The target is a Uma2 family endonuclease from Gloeobacterales, and the sequence shown may represent one domain of the protein. The site combines an exposed β-strand edge with a nearby helix and loop.

Target sequence: MIAERQSPLSAIEYLEWEKCQQVRHEYISGEIFAMTGGSKAHSAIAVNLTAEVRTHLRSGPCQVFNADTKVQISADGPFFYPDLSVTCDERDNQPGYTAQYPCLIVEVLSPSTEAFDRGEKFRHYRRLASLQEYVLVDSHQPGVECYRRSSENNQLWVLQTYDNQSIVRLDSVDLDMPIAALYEKVQFGS

Starting 88-residue minibinder: MDILIANEDNKAVAVEIEITENPELAEDIIKELEELGADVDEDEEYATVRIPLPEEDEDLDPEEKEEKIDELMEALIRLILRTSRRHQ

Backbone model:
């Protein structure tokens, strides 16, 4: 992930500034970070993921967004663009550019963002009271890490990992998905 | 206070405890985990706790190790929940 380190921006200034930019930027505490393009593998995995989740949720109230929708953690940020977000909350039914109450967030890992996605980014996402699952999908080999919020203690998160041959369970959206579905027609490369 | 719990390659259970928001509860949880034989490493923001399989279980086959790790994780989850309730 590449940070553009300039004079600190308020959240309001960031939102206005970003409207005029040709690329999307994530925002944390006055700092902005340009989104870079992903590999073809990253893109294909994100497409497969969206197809599986969106098809499953076709008949219900949940909205599924790709990386073009901003997720707002709190009033003054951070603002992130996860590869997939799902919100089933009517408060997110308003037109606009931002989701605030996702129950599921999925990031497809890339080398430049992997440490951040596992660490600080996840810490910010945990501040969303609505969030039930945070899922990391490997883009170099079949692998999924699912952090699932405990129904008995909303501060307790349990990691479950999935390898090649596993059925991935997404409790937040009541979906069982073969890991192979995420990697269908994906060409891996270093 | 966030608490993360994970199976470490069927060799141990790893627990990460954010300690800044509620240091008294974190200390109580860490103390309980240490009584179970945990290895603890703290910095200013986090305690990293590792509870390995007992030495006598190191020779079990992989499926048996997974079962032992799952049992340990369930026990630790219950311990954390109980400790949190007492702290209220």
């Amino acid at each position: 992930m590449i940070a553009e380190r300039q004079s600190p921006l308020s959240a309001i200034e960031y939102l206005e500034w970003e409207k005029c930019q040709q690329v999307r930027h994530e925002y944390i505490s006055g700092e902005i970070f340009a989104m870079t393009g992903g590999s073809k593998a990253h893109s294909a995995i994100a497409v497969n993921l969206t197809a599986e989740v969106r098809t499953h949720l076709r008949s219900g109230p949940c909205q599924v967004f790709n990386a073009d929708t901003k997720v707002q953690i709190s009033a003054d940020g951070p603002f992130f663009y996860p590869d997939l977000s799902v919100t089933c909350d009517e408060r997110d039914n308003q037109p606009g550019y931002t989701a605030q109450y996702p129950c599921l967030i999925v990031e497809v890992l890339s080398p430049s963002t992997e440490a951040f996605d596992r660490g600080e980014k996840f810490r910010h996402y945990r501040r969303l009271a609505s969030l039930q699952e945070y899922v990391l999908v490997d883009s170099h080999q079949p692998g999924v890490e699912c952090y699932r919020r405990s129904s008995e203690n909303n501060q307790l998160w349990v990691l479950q990992t999935y390898d090649n041959q596993s059925i991935v369970r997404l409790d937040s959206v009541d979906l069982d998905m073969p890991i192979a579905a995420l990697y269908e027609k994906v060409q891996f490369g270093s | 206070m966030d608490i993360l719990i994970a199976n470490e390659d069927n060799k141990a259970v790893a627990v990460e405890i954010e300690i800044t928001e509620n240091p008294e509860l974190a200390e109580d949880i860490i103390k309980e985990l240490e009584e179970l034989g945990a290895d603890v490493d703290e910095d200013e923001e986090y305690a990293t706790v590792r509870i390995p399989l007992p030495e006598e279980d190191e020779d079990l086959d992989p499926e048996e190790k997974e079962e032992k790790i799952d049992e340990l994780m369930e026990a630790l989850i219950r311990l954390i929940l109980r400790t949190s309730r007492r702290h209220q």

All structures and binding outcomes described here come from computation, and none has been measured.

On the target, the site comprises helical residues F122, R123 and R126, strand residues Y147 and L156–L159, and loop residues E152, N153 and Q155. The binder's first strand lies alongside, with backbone hydrogen bonds from I3 to target Q155 and W157, and from I5 to target W157 and L159. Its second helix also reaches the site. Each variant is made from, and compared with, the working design, meaning the best design so far.

## Variant 1: I77L

I77L gives a predicted loss in binding. Binder I77, in the second helix, rests against target L156, whereas the leucine variant cannot be placed reliably on the target. The two side chains have the same volume, so the position of the branch may matter here. I77 is retained.

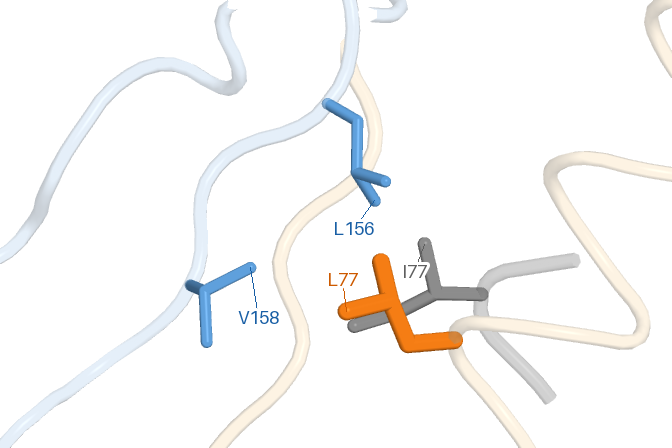
I77L near target L156 and V158, with the old side chain in gray, the new one in orange and target residues in blue. The close-ups each come from a single predicted structure, whose polar contacts are dashed; the text goes by what most predictions agree on, which may be fewer bonds.

## Variant 2: I5V/I19L

The pair I5V/I19L leaves predicted binding essentially unchanged. Binder V5 keeps the backbone hydrogen bonds to target W157 and L159, but the shorter side chain gives up the contact with V158. Binder position 19, in a loop, has no persistent target contact with either residue. The V158 contact may be dispensable, although the two effects could offset each other. Neither replacement is adopted.

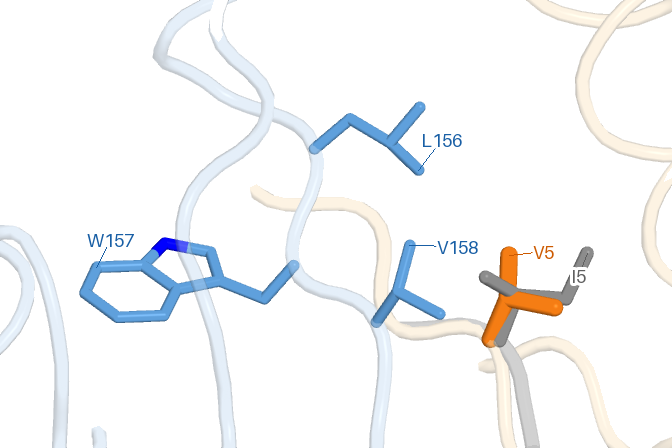
I5V with target L156, W157 and V158.

## Variant 3: M1Y/S84G

With M1Y/S84G, the design is less likely to bind, by the model. Binder M1 only grazes target Q155, as S84 does N153, and the variant has no well-defined pose. Such marginal contacts do not explain the result. Tyrosine adds bulk at the terminus and glycine could loosen the second helix, but their effects cannot be separated. Both are discarded.

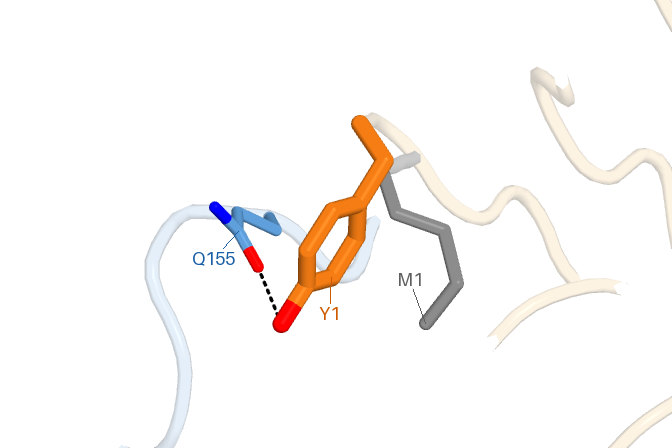
M1Y beside target Q155.

## Variant 4: L4W

L4W is predicted to diminish binding sharply. Binder L4 projects from the first strand against target F122, R126 and Y147, and with tryptophan the model finds no dependable arrangement of the complex. An aromatic neighborhood might seem to suit an indole, but the space is probably too small for it. L4 stays.

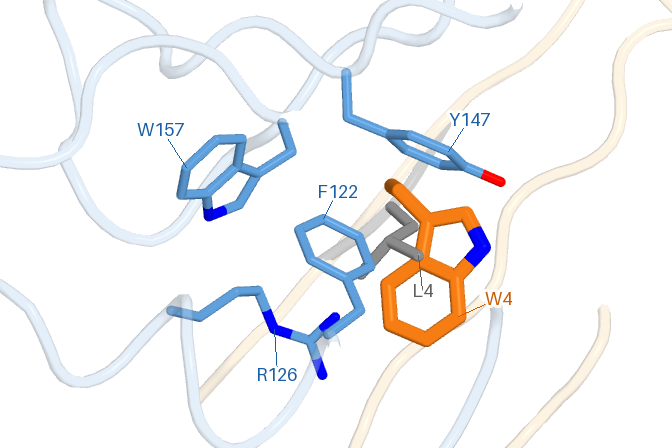
L4W among target F122, R126, Y147 and W157.

## Variant 5: I77W

I77W produces a large predicted loss. The contact of binder I77 with target L156 gives way to an uncertain pose. Since leucine is also disfavored, hydrophobicity alone seems insufficient: the position appears to suit the compact, β-branched shape of isoleucine, from which tryptophan departs much further. The working design is unchanged.

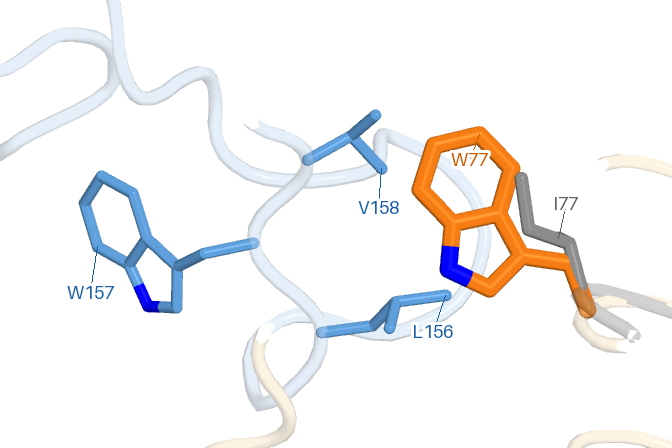
I77W, laid onto the earlier design's pose, with target L156, W157 and V158.

## Variant 6: D2T/L81W

Together, D2T/L81W make the design far less likely to bind, by the model. Binder D2 lies against target R126 and forms a salt bridge with it, while binder L81 meets the target loop at E152 and N153. The variant's placement is unresolved. Removing the charge, enlarging the helix residue, or both could be responsible, and neither replacement is kept.

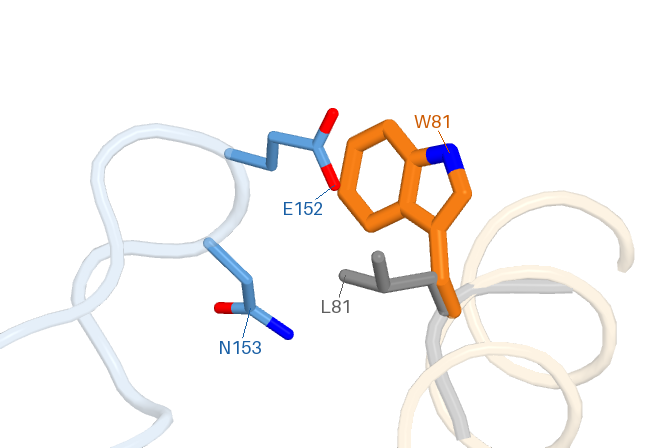
L81W, laid onto the earlier design's pose, beside target E152 and N153.

## Variant 7: D2Q

D2Q on its own is predicted to diminish binding. Glutamine can form hydrogen bonds, but it is neutral and cannot reproduce the salt bridge from binder D2 to target R126. No reliable pose emerges. The result suggests that this arginine favors an acidic partner, and D2 remains in the working design.

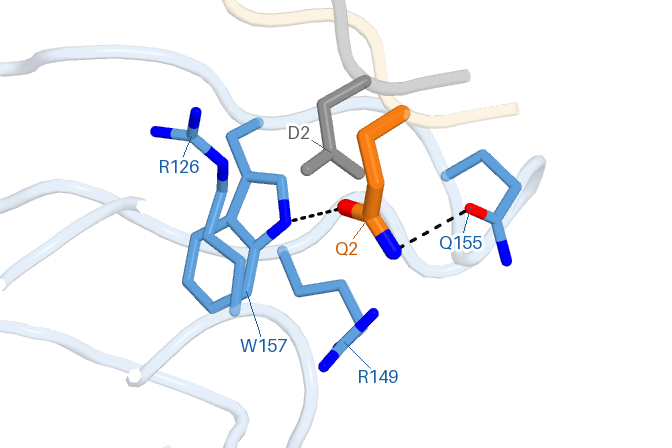
D2Q with target R126, R149, Q155 and W157.

## Variant 8: L4Y

For L4Y, the predicted loss is large. Leucine's fit against target F122, R126 and Y147 is again replaced by a complex that the model cannot settle. Tyrosine and tryptophan both carry rigid rings, which plausibly crowd this space and disturb the pairing of the binder strand. Leucine is kept.

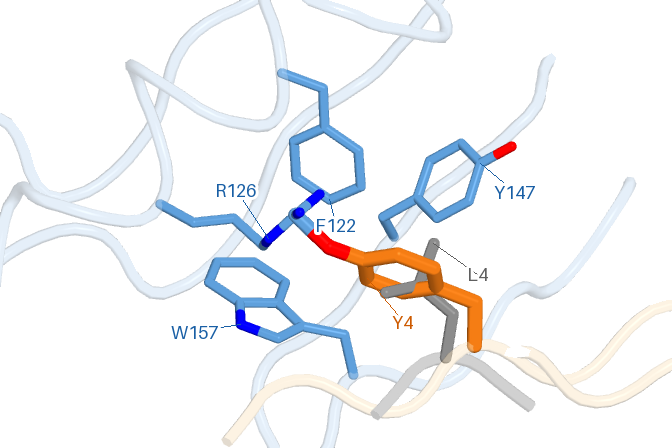
L4Y among target F122, R126, Y147 and W157.

## Variant 9: E66K

E66K is predicted to boost binding strongly. Neither glutamate nor lysine at this position in the binder's second helix has a lasting contact with the target, so direct contacts do not account for the gain. The charge reversal may ease repulsion within the very acidic binder or alter longer-range electrostatics. This variant becomes the working design.

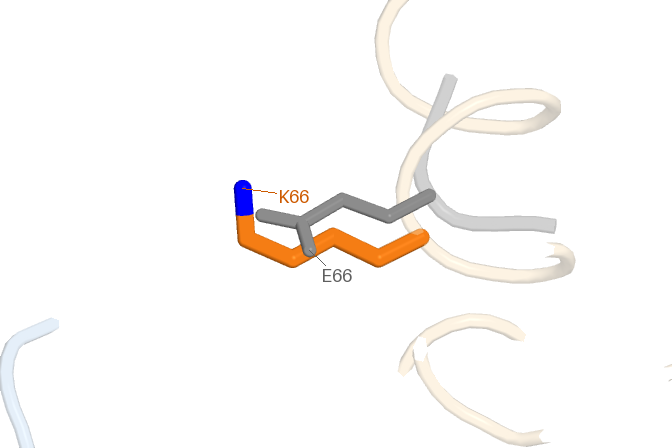
E66K, with no target residue close enough to be drawn.

## Variant 10: D2S

Added to the E66K design, D2S brings a large predicted loss. Binder S2 still lies against target R126, but a hydrogen bond takes the place of the salt bridge. As with glutamine, a neutral polar group seems a poor substitute when no other acidic residue takes over the pairing with R126. The replacement is not adopted.

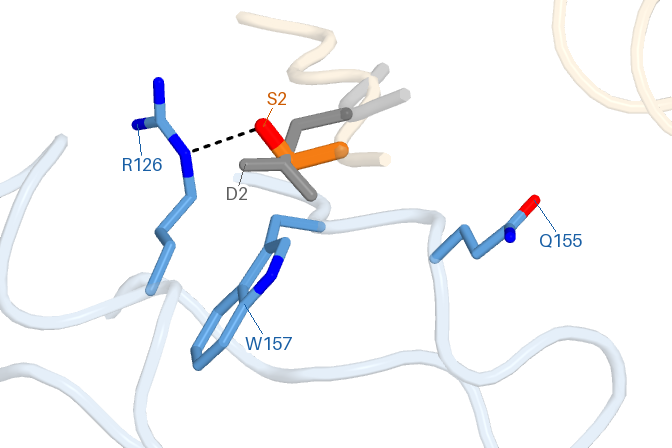
D2S with target R126, Q155 and W157.

## Variant 11: S84P

S84P leaves the design less likely to bind, by the model. In the current working design, binder S84 forms a hydrogen bond to target N153, whereas P84 has no sustained target contact. Proline lacks both the hydroxyl and the backbone NH, so the loss may reflect the missing bond, distortion near the helix end, or both. S84 is retained.

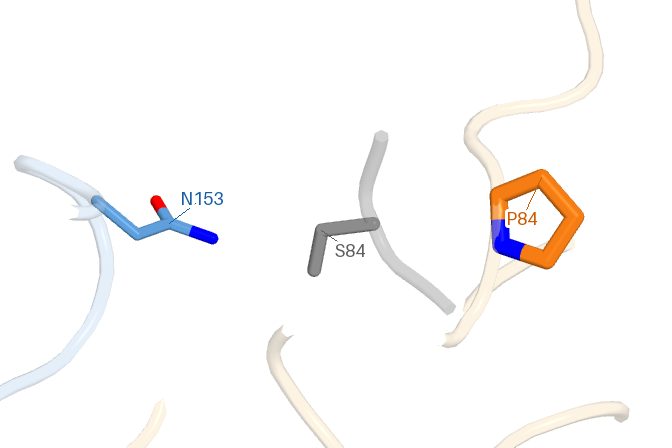
S84P beside target N153.

## Variant 12: D70E

D70E yields a predicted gain. Binder position 70 makes no regular contact with the target before or after the replacement, and its charge is unchanged, so the interface offers no direct explanation. Glutamate generally suits helices better than aspartate and may stabilize the second helix. The working design now carries E66K/D70E.

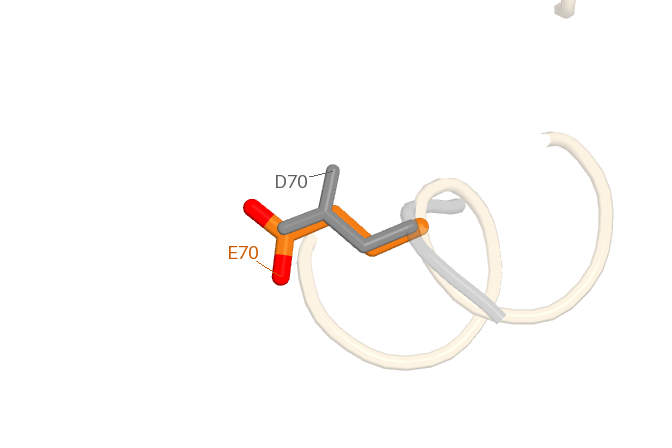
D70E, with no target residue near enough to be shown.

## Variant 13: D2S/I5V

The combination D2S/I5V is predicted to boost binding. Binder S2 remains against target R126, trading the salt bridge for a hydrogen bond. Binder V5 preserves the backbone bonds to target W157 and L159 but loses the V158 contact. Elsewhere, E16 on the binder's second strand gains salt bridges with target R123 and R126, while the L4 contact with R126 and the S84 hydrogen bond to N153 disappear.

E16 plausibly takes over as the acidic partner of R126, which would explain why serine is accommodated here but not in variant 10. The gain cannot be assigned to either replacement alone, and the background now also includes D70E. Both are carried forward.

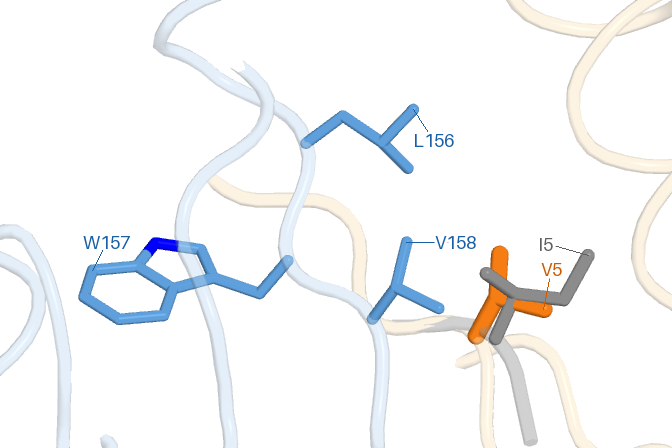
I5V alongside target L156, W157 and V158.

## Variant 14: R78Q

R78Q makes no appreciable difference to predicted binding. Although binder position 78 adjoins I77, neither arginine nor glutamine there engages the target consistently. Its positive charge appears to matter little, and the working design keeps R78.

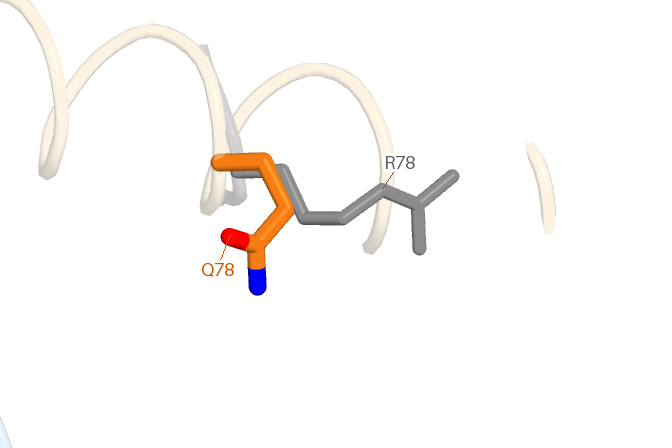
R78Q, with no target residue within drawing range.

## Variant 15: L81Y

A large predicted loss follows from L81Y. In the working design, binder L81 fits against target E152, N153 and L156. Tyrosine only brushes E152 and N153 and loses L156, and a new contact between binder V5 and L156 does not compensate. The ring probably fits this corner poorly, which is compatible with the result for the L81W-containing variant. L81 stays.

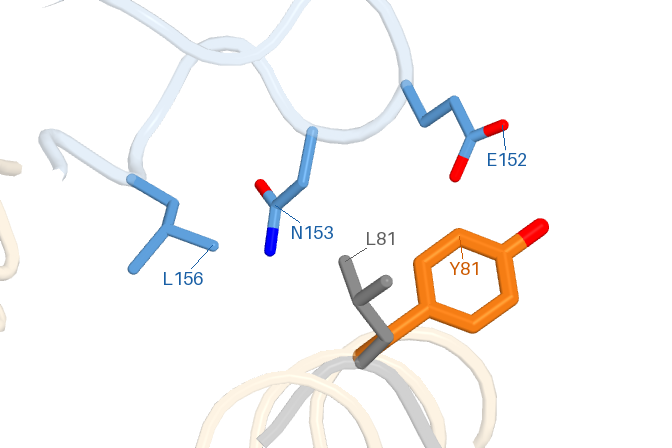
L81Y with target E152, N153 and L156.

## Variant 16: A6S/N7L

A6S/N7L is predicted to diminish binding greatly. Binder A6 sits against target L159, which N7 only skims, and the variant has no trustworthy pose. Serine puts a polar group beside a nonpolar side chain, while leucine could disturb this end of the binder strand. Either may contribute, and both are discarded.

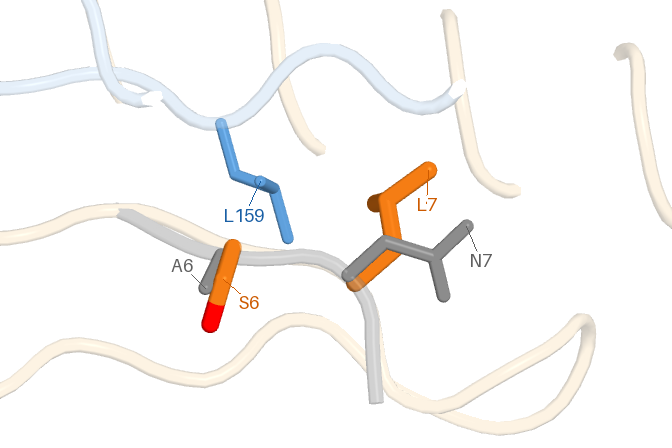
A6S/N7L beside target L159.

## Variant 17: V5M

V5M results in a predicted loss. Binder M5 keeps the backbone bonds to target W157 and L159 and adds a contact with L156, while binder L4 regains R126. However, L4 loses target Y147, and the salt bridges from binder E16 to R123 and R126 vanish. The longer, unbranched side chain may shift the binder enough to exchange useful contacts for less valuable ones. V5 is retained.

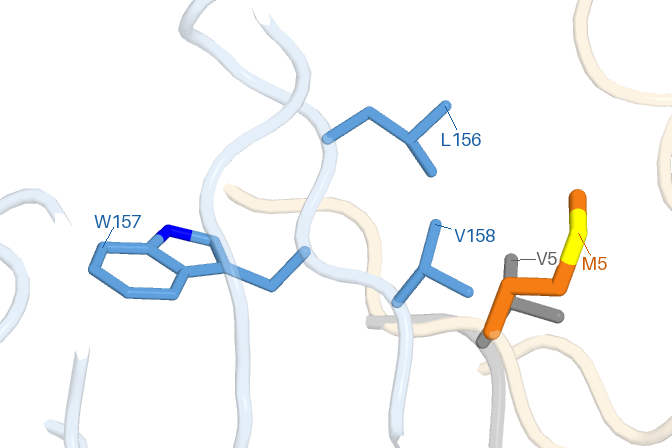
V5M with target L156, W157 and V158.

## Final design and target preferences

The best design overall is variant 13, which carries D2S/I5V/E66K/D70E. By the model, it is far more likely to bind than the starting design, and its interface is predicted with confidence.

Final sequence: MSILVANEDNKAVAVEIEITENPELAEDIIKELEELGADVDEDEEYATVRIPLPEEDEDLDPEEKKEKIEELMEALIRLILRTSRRHQ

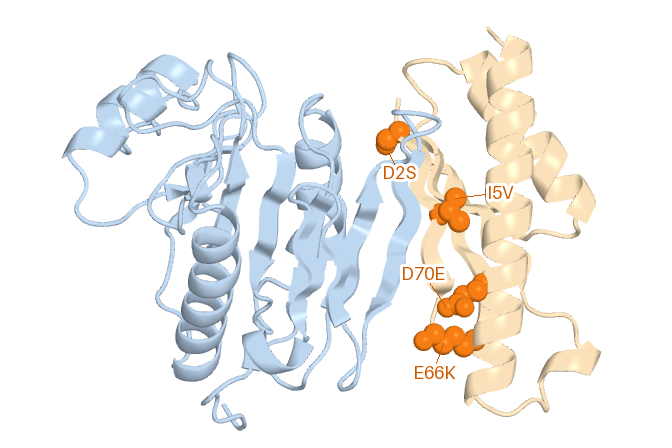
The final complex, with the target in pale blue, the binder in pale orange and side chains that differ from the start as orange spheres.

The predictions favor a binder strand that pairs with the target's edge, through backbone bonds from I3 to Q155 and W157 and from V5 to W157 and L159. Position 5 suits a β-branched residue, with valine preferred to methionine. Binder L4 fits against target F122, Y147 and W157, while I3 meets L156 and A6 meets L159. On the second helix, the model favors isoleucine at 77, now against target V158, and leucine at 81, against E152, N153 and L156.

The target's arginines appear to need an acidic partner. In the final design, binder E16 pairs with R123 and R126, supported by S2 at R126 and Y46 against R123. Away from the interface, K66 and E70 improve predicted binding for reasons the contacts do not reveal.

The predictions argue against bulky aromatics at binder positions 4, 77 and 81, leucine at 77, methionine at 5, proline at 84, and removal of the charge at position 2 unless another acidic residue reaches target R126.